A helical surface that mixes acidic side chains with nonpolar patches sets a binder two tasks: it must offer polar partners to the carboxylates it covers, and fit closely against the hydrocarbon beside them. The flagellar protein FliT of Enterobacterales presents such a site, and the binder here is a nanobody. All structures and binding outcomes described below come from computational prediction, not from measurement.

Target sequence: MDNDVMALIDELLISNAKLRQQANAGEWDVFLDESVAYTMGMRTLCDIDLSQLAQHNKTSVSARLATLLENDALLTRAIQGRLSTISTELSAMRKTSSVAKSYTAV

Starting nanobody: EVQLVESGGGLVQAGGSLRLFCAASGFTFSNYRMAWLRQAPGKRREWVAYINTYGKTYYADSVRDRFTISRDNAKNTVSLQMNSLKPEDTAIYFCAAIPPLFPYRISSAESYQHWGQGTQVTVSS

Backbone model:
Amino acid sequence: MDNDVMALIDELLISNAKLRQQANAGEWDVFLDESVAYTMGMRTLCDIDLSQLAQHNKTSVSARLATLLENDALLTRAIQGRLSTISTELSAMRKTSSVAKSYTAV
Amino acid sequence: EVQLVESGGGLVQAGGSLRLFCAASGFTFSNYRMAWLRQAPGKRREWVAYINTYGKTYYADSVRDRFTISRDNAKNTVSLQMNSLKPEDTAIYFCAAIPPLFPYRISSAESYQHWGQGTQVTVSS
């Protein structure tokens, strides 16, 4: 049980690093696939009763959780930055489409 | 195709040592999490040791401080060094792998998608 929890957090740290790299590189197809696993793992972690951990493991788990939460915030920022970029591109595409529709609406 | 082939099993006296090897092929080995599981006669398959892609290791309580799992990504191999062997360690030992997708329970045989044929380890008293 303690090994499962620690391994779960370690895997989420790996997945988070991959997601941040993919978001920054704009690799959204692979990002979406990885994000499903990440989200499922984060949900599973939230459902675990950590009060059952051995006392000597609680410090290590707490440190891992703190790092994971910090990296999750960094991931959120990376996603938000990409969404802002996409919104800008879509606005530019709408302006182009509106001009084209004006010509064809004659 | 994915292949896992174990070797190094045999007969050893209690207190002795063995080193098991697992040769992997058919996948990008460095992206896979690897484990050793064992099945003693009349028992369910039980998890023994696990190593992630970073080389972080985890062990069942029954083998902690006696067994060491390691991986060599250049040779596509996983090994299990078994020291201070006991008759209770007698089992068929399996190499197993989980693909890059996320597993929850490294201690559950159900988490592992790929298996070798197993190698017999017999520890005499």
């Amino acid at each position: 049980m303690d090994n499962d929890v620690m391994a779960l957090i370690d895997e989420l740290l790996i997945s988070n690093a991959k997601l941040r790299q993919q978001a920054n590189a704009g690799e959204w197809d692979v990002f979406l696939d990885e994000s499903v696993a990440y989200t499922m793992g984060m949900r599973t972690l939230c459902d675990i009763d950590l009060s059952q951990l051995a006392q000597h493991n609680k410090t290590s788990v707490s440190a891992r959780l703190a790092t994971l939460l910090e990296n999750d915030a960094l991931l959120t920022r990376a996603i938000q930055g990409r969404l802002s970029t996409i919104s800008t591109e879509l606005s530019a595409m709408r302006k182009t489409s509106s001009v084209a529709k004006s010509y064809t609406a004659v | 195709e994915v292949q896992l082939v174990e070797s190094g099993g045999g007969l050893v006296q209690a207190g002795g040592s063995l080193r098991l090897f697992c040769a992997a092929s058919g996948f990008t080995f460095s992206n896979y999490r690897m484990a050793w599981l064992r099945q003693a006669p009349g028992k369910r398959r039980e998890w023994v040791a696990y190593i992630n892609t970073y080389g972080k290791t985890y062990y069942a309580d029954s083998v902690r401080d006696r067994f060491t799992i390691s991986r060599d990504n250049a040779k596509n191999t996983v090994s299990l060094q078994m020291n201070s062997l006991k008759p209770e360690d007698t089992a068929i030992y399996f190499c197993a792998a989980i693909p890059p997708l996320f597993p929850y329970r490294i201690s559950s045989a159900e988490s592992y998608q790929h298996w070798g044929q197993g190698t017999q380890v017999t520890v005499s008293s």

Residues are numbered sequentially along each chain, not by an antibody scheme, and all mutations are in the binder. The starting design, the first running best, meets FliT mainly through its CDR2 and CDR3 loops.

## Variant 1: positions 54 and 104

With aspartate in place of Tyr54 and phenylalanine in place of Tyr104, the nanobody ranks lower. The tyrosines rest against target Ile14 and Met40, respectively. The variant has no reliable bound pose, and neither mutation can be singled out.

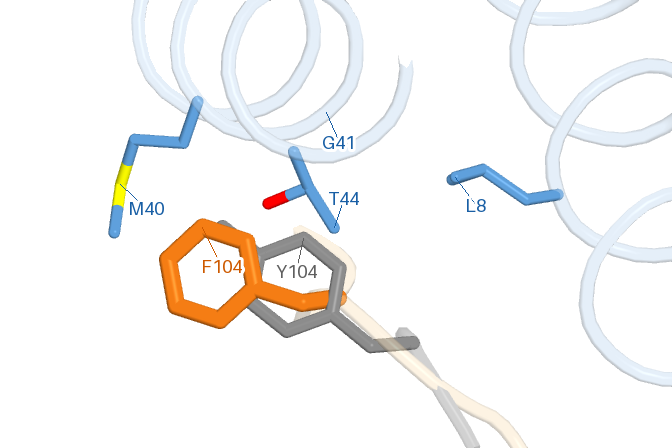
Phenylalanine (orange) in place of Tyr104 (gray), with target Leu8, Met40, Gly41 and Thr44 in blue. Throughout, dashed lines are the polar contacts of just the one model drawn; only those that persist from model to model count as bonds in the text.

## Variant 2: position 50

Histidine in place of Tyr50 is predicted to bind far worse. The CDR2 tyrosine hydrogen-bonds to target Glu11. The shorter histidine may bury a polar ring without a good partner, though its pose is too uncertain to confirm this.

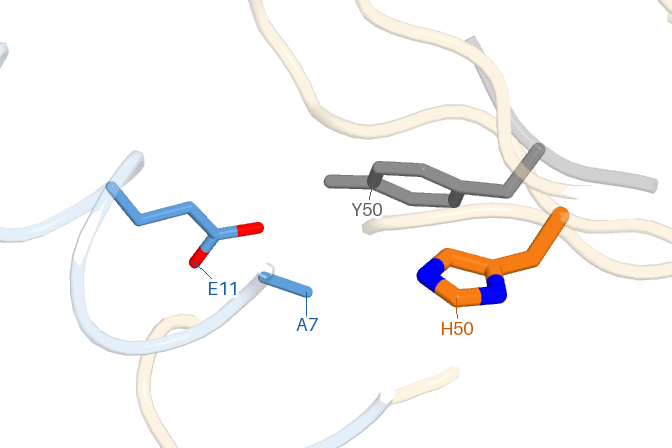
Histidine in place of Tyr50, with target Ala7 and Glu11.

## Variant 3: positions 58 and 104

Methionine in place of Tyr58, with valine in place of Tyr104, is predicted to diminish binding sharply. Tyr58 covers target Met6 and Ala7 and hydrogen-bonds to target Asp10, while Tyr104 meets target Met40. No dependable pose emerges, perhaps because methionine lacks the hydroxyl or valine lacks the reach.

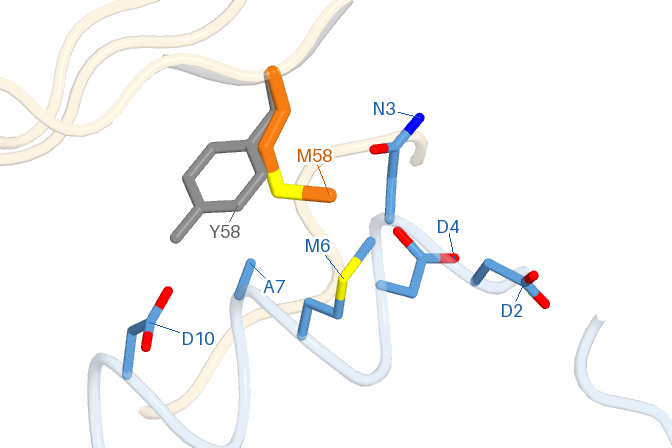
Methionine in place of Tyr58, overlaid on the earlier pose, with target Met6, Ala7 and Asp10.

## Variant 4: positions 52 and 54

Glutamate in place of Asn52 and tryptophan in place of Tyr54 together rank far lower. Asn52 only grazes target Asp10, Glu11 and Ile14, and the variant cannot be placed reliably. The two acids may repel the new glutamate, or tryptophan may be too bulky for the contact with target Ile14.

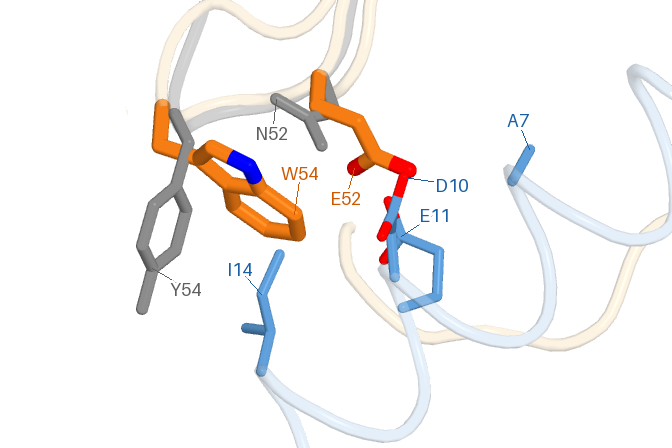
Glutamate in place of Asn52 and tryptophan in place of Tyr54, overlaid on the earlier pose, with target Asp10, Glu11 and Ile14.

## Variant 5: position 106

Lysine in place of Ile106 heavily underperforms in silico. This CDR3 isoleucine lies against target Asn3 and Ala7 and makes a backbone hydrogen bond to target Asp4. The variant's pose is unresolved, plausibly because a charged side chain is costly to bury there.

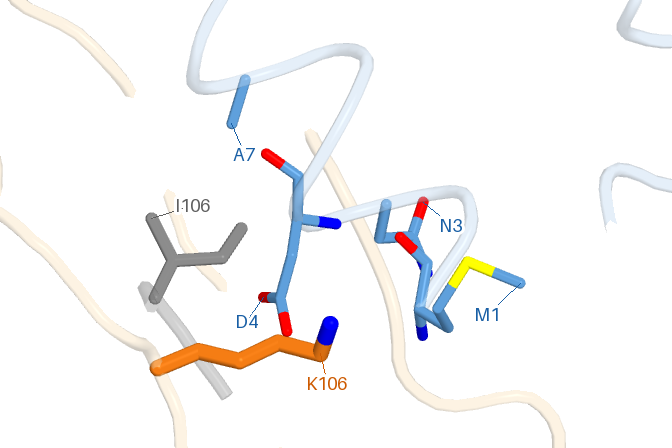
Lysine in place of Ile106, overlaid on the earlier pose, with target Asn3, Asp4 and Ala7.

## Variant 6: positions 50 and 54

Alanine in place of Tyr50, with glutamate in place of Tyr54, is predicted to boost binding greatly, and both mutations enter the running best. Ala50 gives up the hydrogen bond to target Glu11, Glu54 keeps the contact with target Ile14, and binder Phe102 loses touch with target Gly41. These contacts do not explain the gain, which cannot be assigned to either mutation. They do suggest that the lost hydrogen bond alone does not account for variant 2.

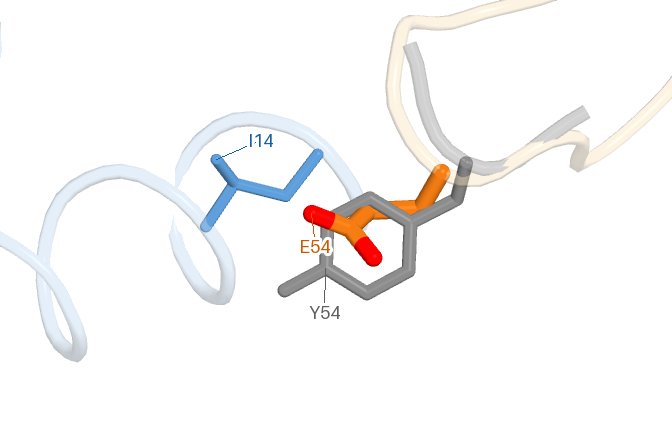
Glutamate in place of Tyr54, with target Ile14.

## Variant 7: position 111

Threonine in place of Ser111 ranks far lower than the new running best. This CDR3 serine has no lasting contact with FliT and the variant has no trustworthy pose, so the cause is unclear.

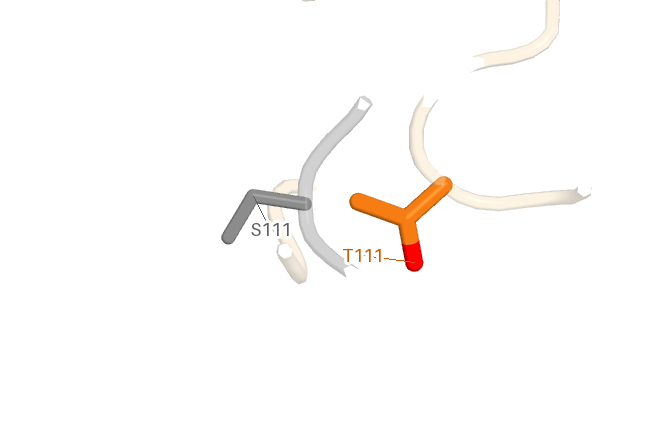
Threonine in place of Ser111, overlaid on the earlier pose, with no target residue near enough to draw.

## Variant 8: positions 58 and 102

With histidine in place of Tyr58 and valine in place of Phe102, the nanobody is predicted to bind much worse. Tyr58 spans target Met6, Ala7 and Asp10, hydrogen-bonding to the last, and Phe102 leans on target Met40. The smaller replacements may leave gaps, although their placement is uncertain.

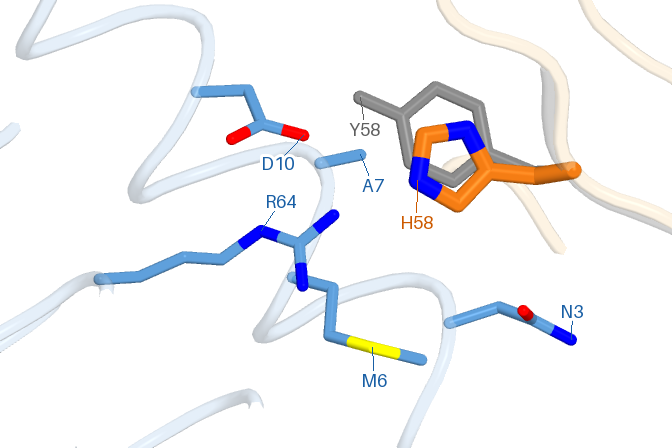
Histidine in place of Tyr58, overlaid on the earlier pose, with target Met6, Ala7 and Asp10.

## Variant 9: position 101

Histidine in place of Leu101 is predicted to diminish binding severely. The CDR3 leucine nestles among target Glu11, Leu12 and Ala37, whereas the variant finds no convincing pose. A polar ring probably suits this partly nonpolar patch poorly.

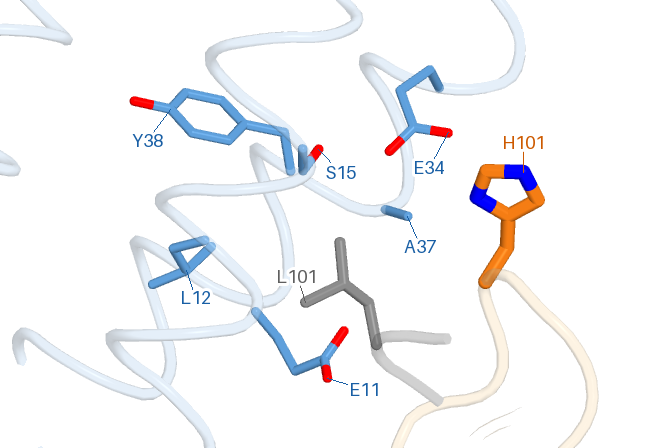
Histidine in place of Leu101, overlaid on the earlier pose, with target Glu11, Leu12 and Ala37.

## Variant 10: positions 33 and 107

Leucine in place of Arg33, paired with aspartate in place of Ser107, ranks far lower. Arg33 in CDR1 forms a salt bridge with target Glu11, and Ser107 hydrogen-bonds to target Asp4 through backbone and side chain. No reliable pose remains. Removing the positive charge and setting one acid against another could both contribute.

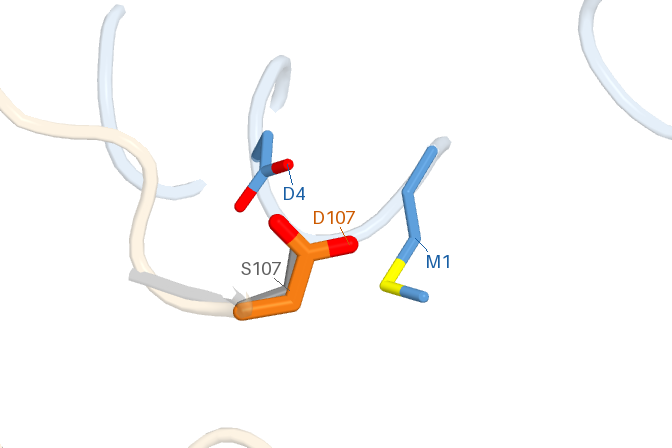
Aspartate in place of Ser107, overlaid on the earlier pose, with target Met1 and Asp4.

## Variant 11: positions 33 and 106

Asparagine in place of Arg33, with histidine in place of Ile106, underperforms in silico. The salt bridge to target Glu11 becomes a hydrogen bond. His106 keeps the backbone bond to target Asp4 and the contact with target Ala7, but loses target Asn3. Either change may be responsible.

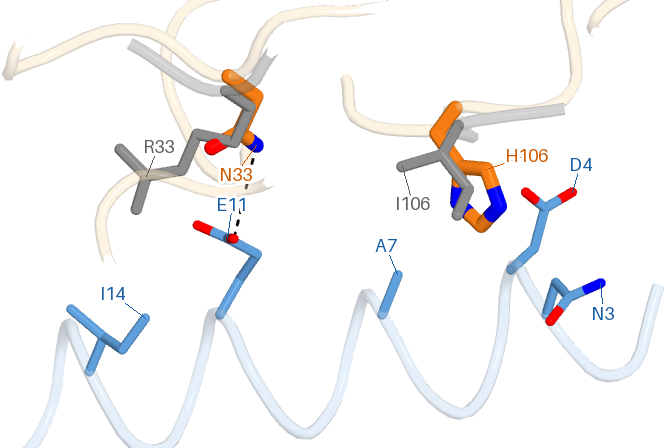
Asparagine in place of Arg33 and histidine in place of Ile106, with target Asn3, Asp4, Ala7 and Glu11.

## Variant 12: position 98

Threonine in place of Ile98 is predicted to bind better and is carried into the running best. Neither residue touches FliT consistently, so direct contacts offer no explanation. An effect on the shape of CDR3 is possible.

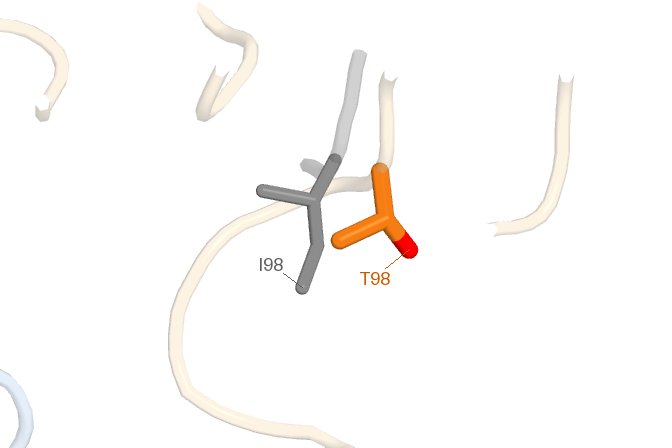
Threonine in place of Ile98, with no target residue near enough to draw.

## Variant 13: position 58

Arginine in place of Tyr58 ranks about the same and is not kept. Tyrosine touches target Ala7 and hydrogen-bonds to target Asp10. Arginine forms a salt bridge with that acid and lies along target Asn3, Met6 and Ala7, but repulsion from nearby target Arg64 may cancel the benefit.

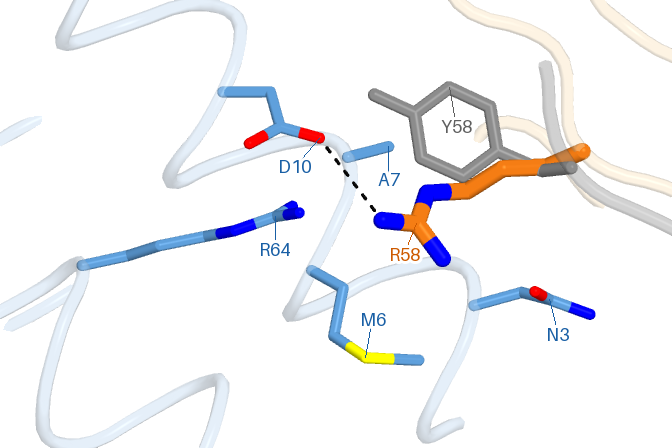
Arginine in place of Tyr58, with target Asn3, Met6, Ala7, Asp10 and Arg64.

## Variant 14: positions 33 and 102

Histidine in place of Arg33 and tyrosine in place of Phe102 are together predicted to diminish binding. A hydrogen bond again replaces the salt bridge to target Glu11. Phe102 covers target Ala37, Met40 and Gly41, whereas Tyr102 retains only the methionine. Lost charge, looser packing or both may be the cause.

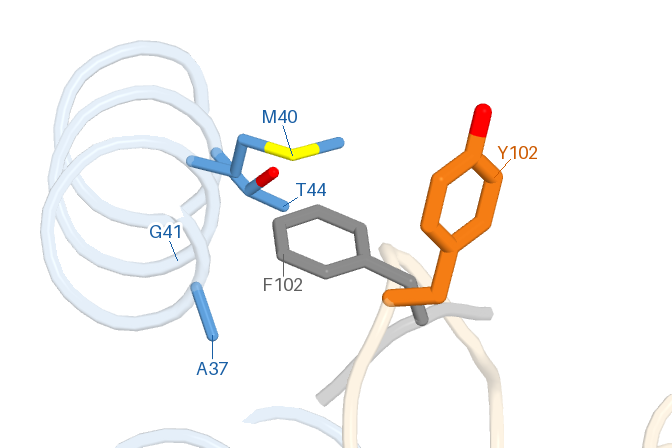
Tyrosine in place of Phe102, with target Ala37, Met40, Gly41 and Thr44.

## Variant 15: position 101

Phenylalanine in place of Leu101 leaves the ranking essentially unchanged, so leucine stays. The ring keeps leucine's packing partners and adds target Leu8, Ser15 and Gly41. However, target Glu11 loses both its backbone hydrogen bond with this position and its salt bridge with binder Arg33, which may offset the broader contact.

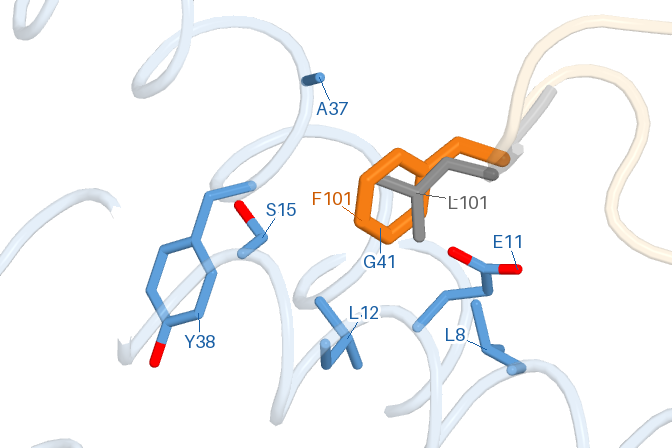
Phenylalanine in place of Leu101, with target Leu8, Glu11, Leu12, Ser15, Ala37 and Gly41.

## Variant 16: position 101

With tyrosine in place of Leu101, the nanobody is predicted to bind worse. Leucine's contacts with target Glu11, Leu12 and Ala37 disappear, and tyrosine forms no steady ones. Since phenylalanine is tolerated and histidine is not, polarity seems a likelier obstacle than the ring itself.

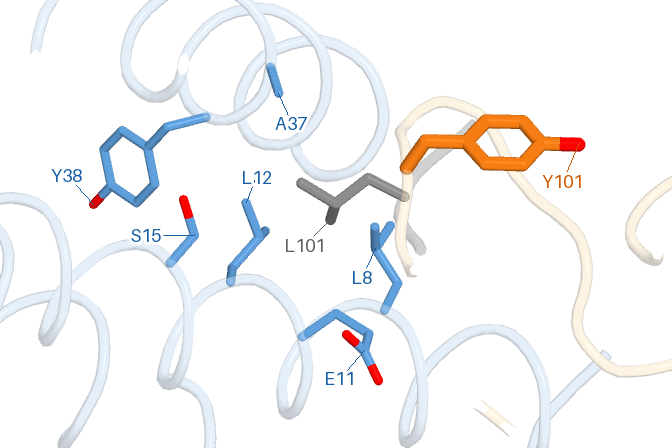
Tyrosine in place of Leu101, with target Glu11, Leu12 and Ala37.

## Variant 17: position 105

Asparagine in place of Arg105 performs about equally in silico and is not adopted. Both residues lie against target Asp4, but only arginine forms a salt bridge. That bridge may add little because binder Ile106 and Ser107 already hydrogen-bond to the same residue.

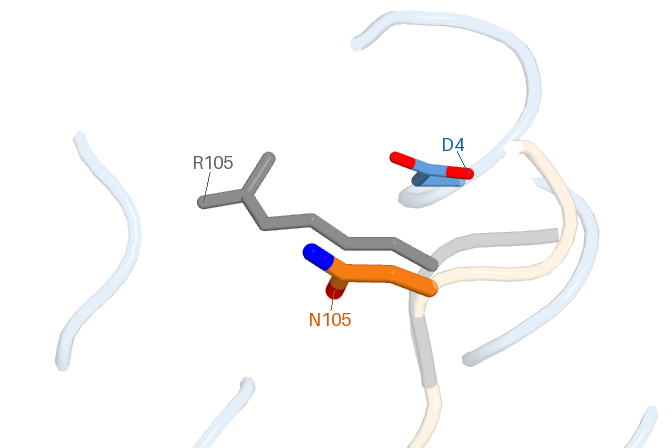
Asparagine in place of Arg105, with target Asp4.

## What the predictions favor

The overall best is variant 12, with alanine in place of Tyr50, glutamate in place of Tyr54 and threonine in place of Ile98. It ranks far higher than the start, and its interface is predicted with moderate confidence.

Final nanobody: EVQLVESGGGLVQAGGSLRLFCAASGFTFSNYRMAWLRQAPGKRREWVAAINTEGKTYYADSVRDRFTISRDNAKNTVSLQMNSLKPEDTAIYFCAATPPLFPYRISSAESYQHWGQGTQVTVSS

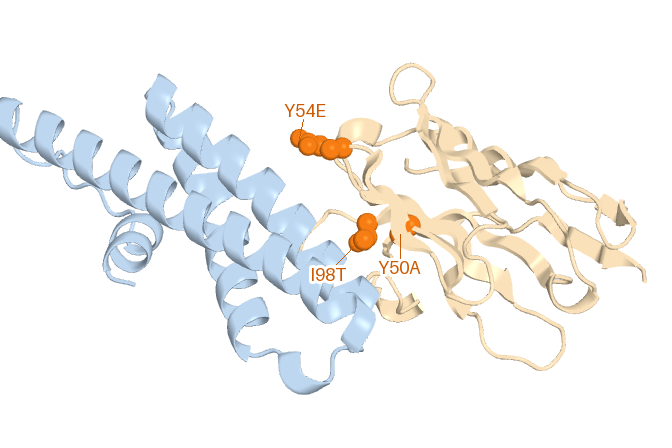
The final complex, with FliT pale blue, the nanobody pale orange and side chains that differ from the start as orange spheres.

The predictions favor a polar partner for each of the site's acids: Arg33 for target Glu11, tyrosine or arginine at binder position 58 for target Asp10, and Ser107 with the Ile106 backbone for target Asp4. Beside these they favor nonpolar packing, with leucine or phenylalanine at 101, isoleucine at 106 and probably phenylalanine at 102. Tyr104 extends this surface over target Leu8, Thr44 and Ile48. The evidence for binder positions 33, 102, 104 and 107 comes only from paired mutations.

The models also prefer Ala50 with Glu54, along with Thr98 and Ser111, for reasons the contacts do not reveal. They disfavor polar rings at 101, histidine at 50, lysine at 106 and, less certainly, new acids at 52 or 107, close to the target's own carboxylates.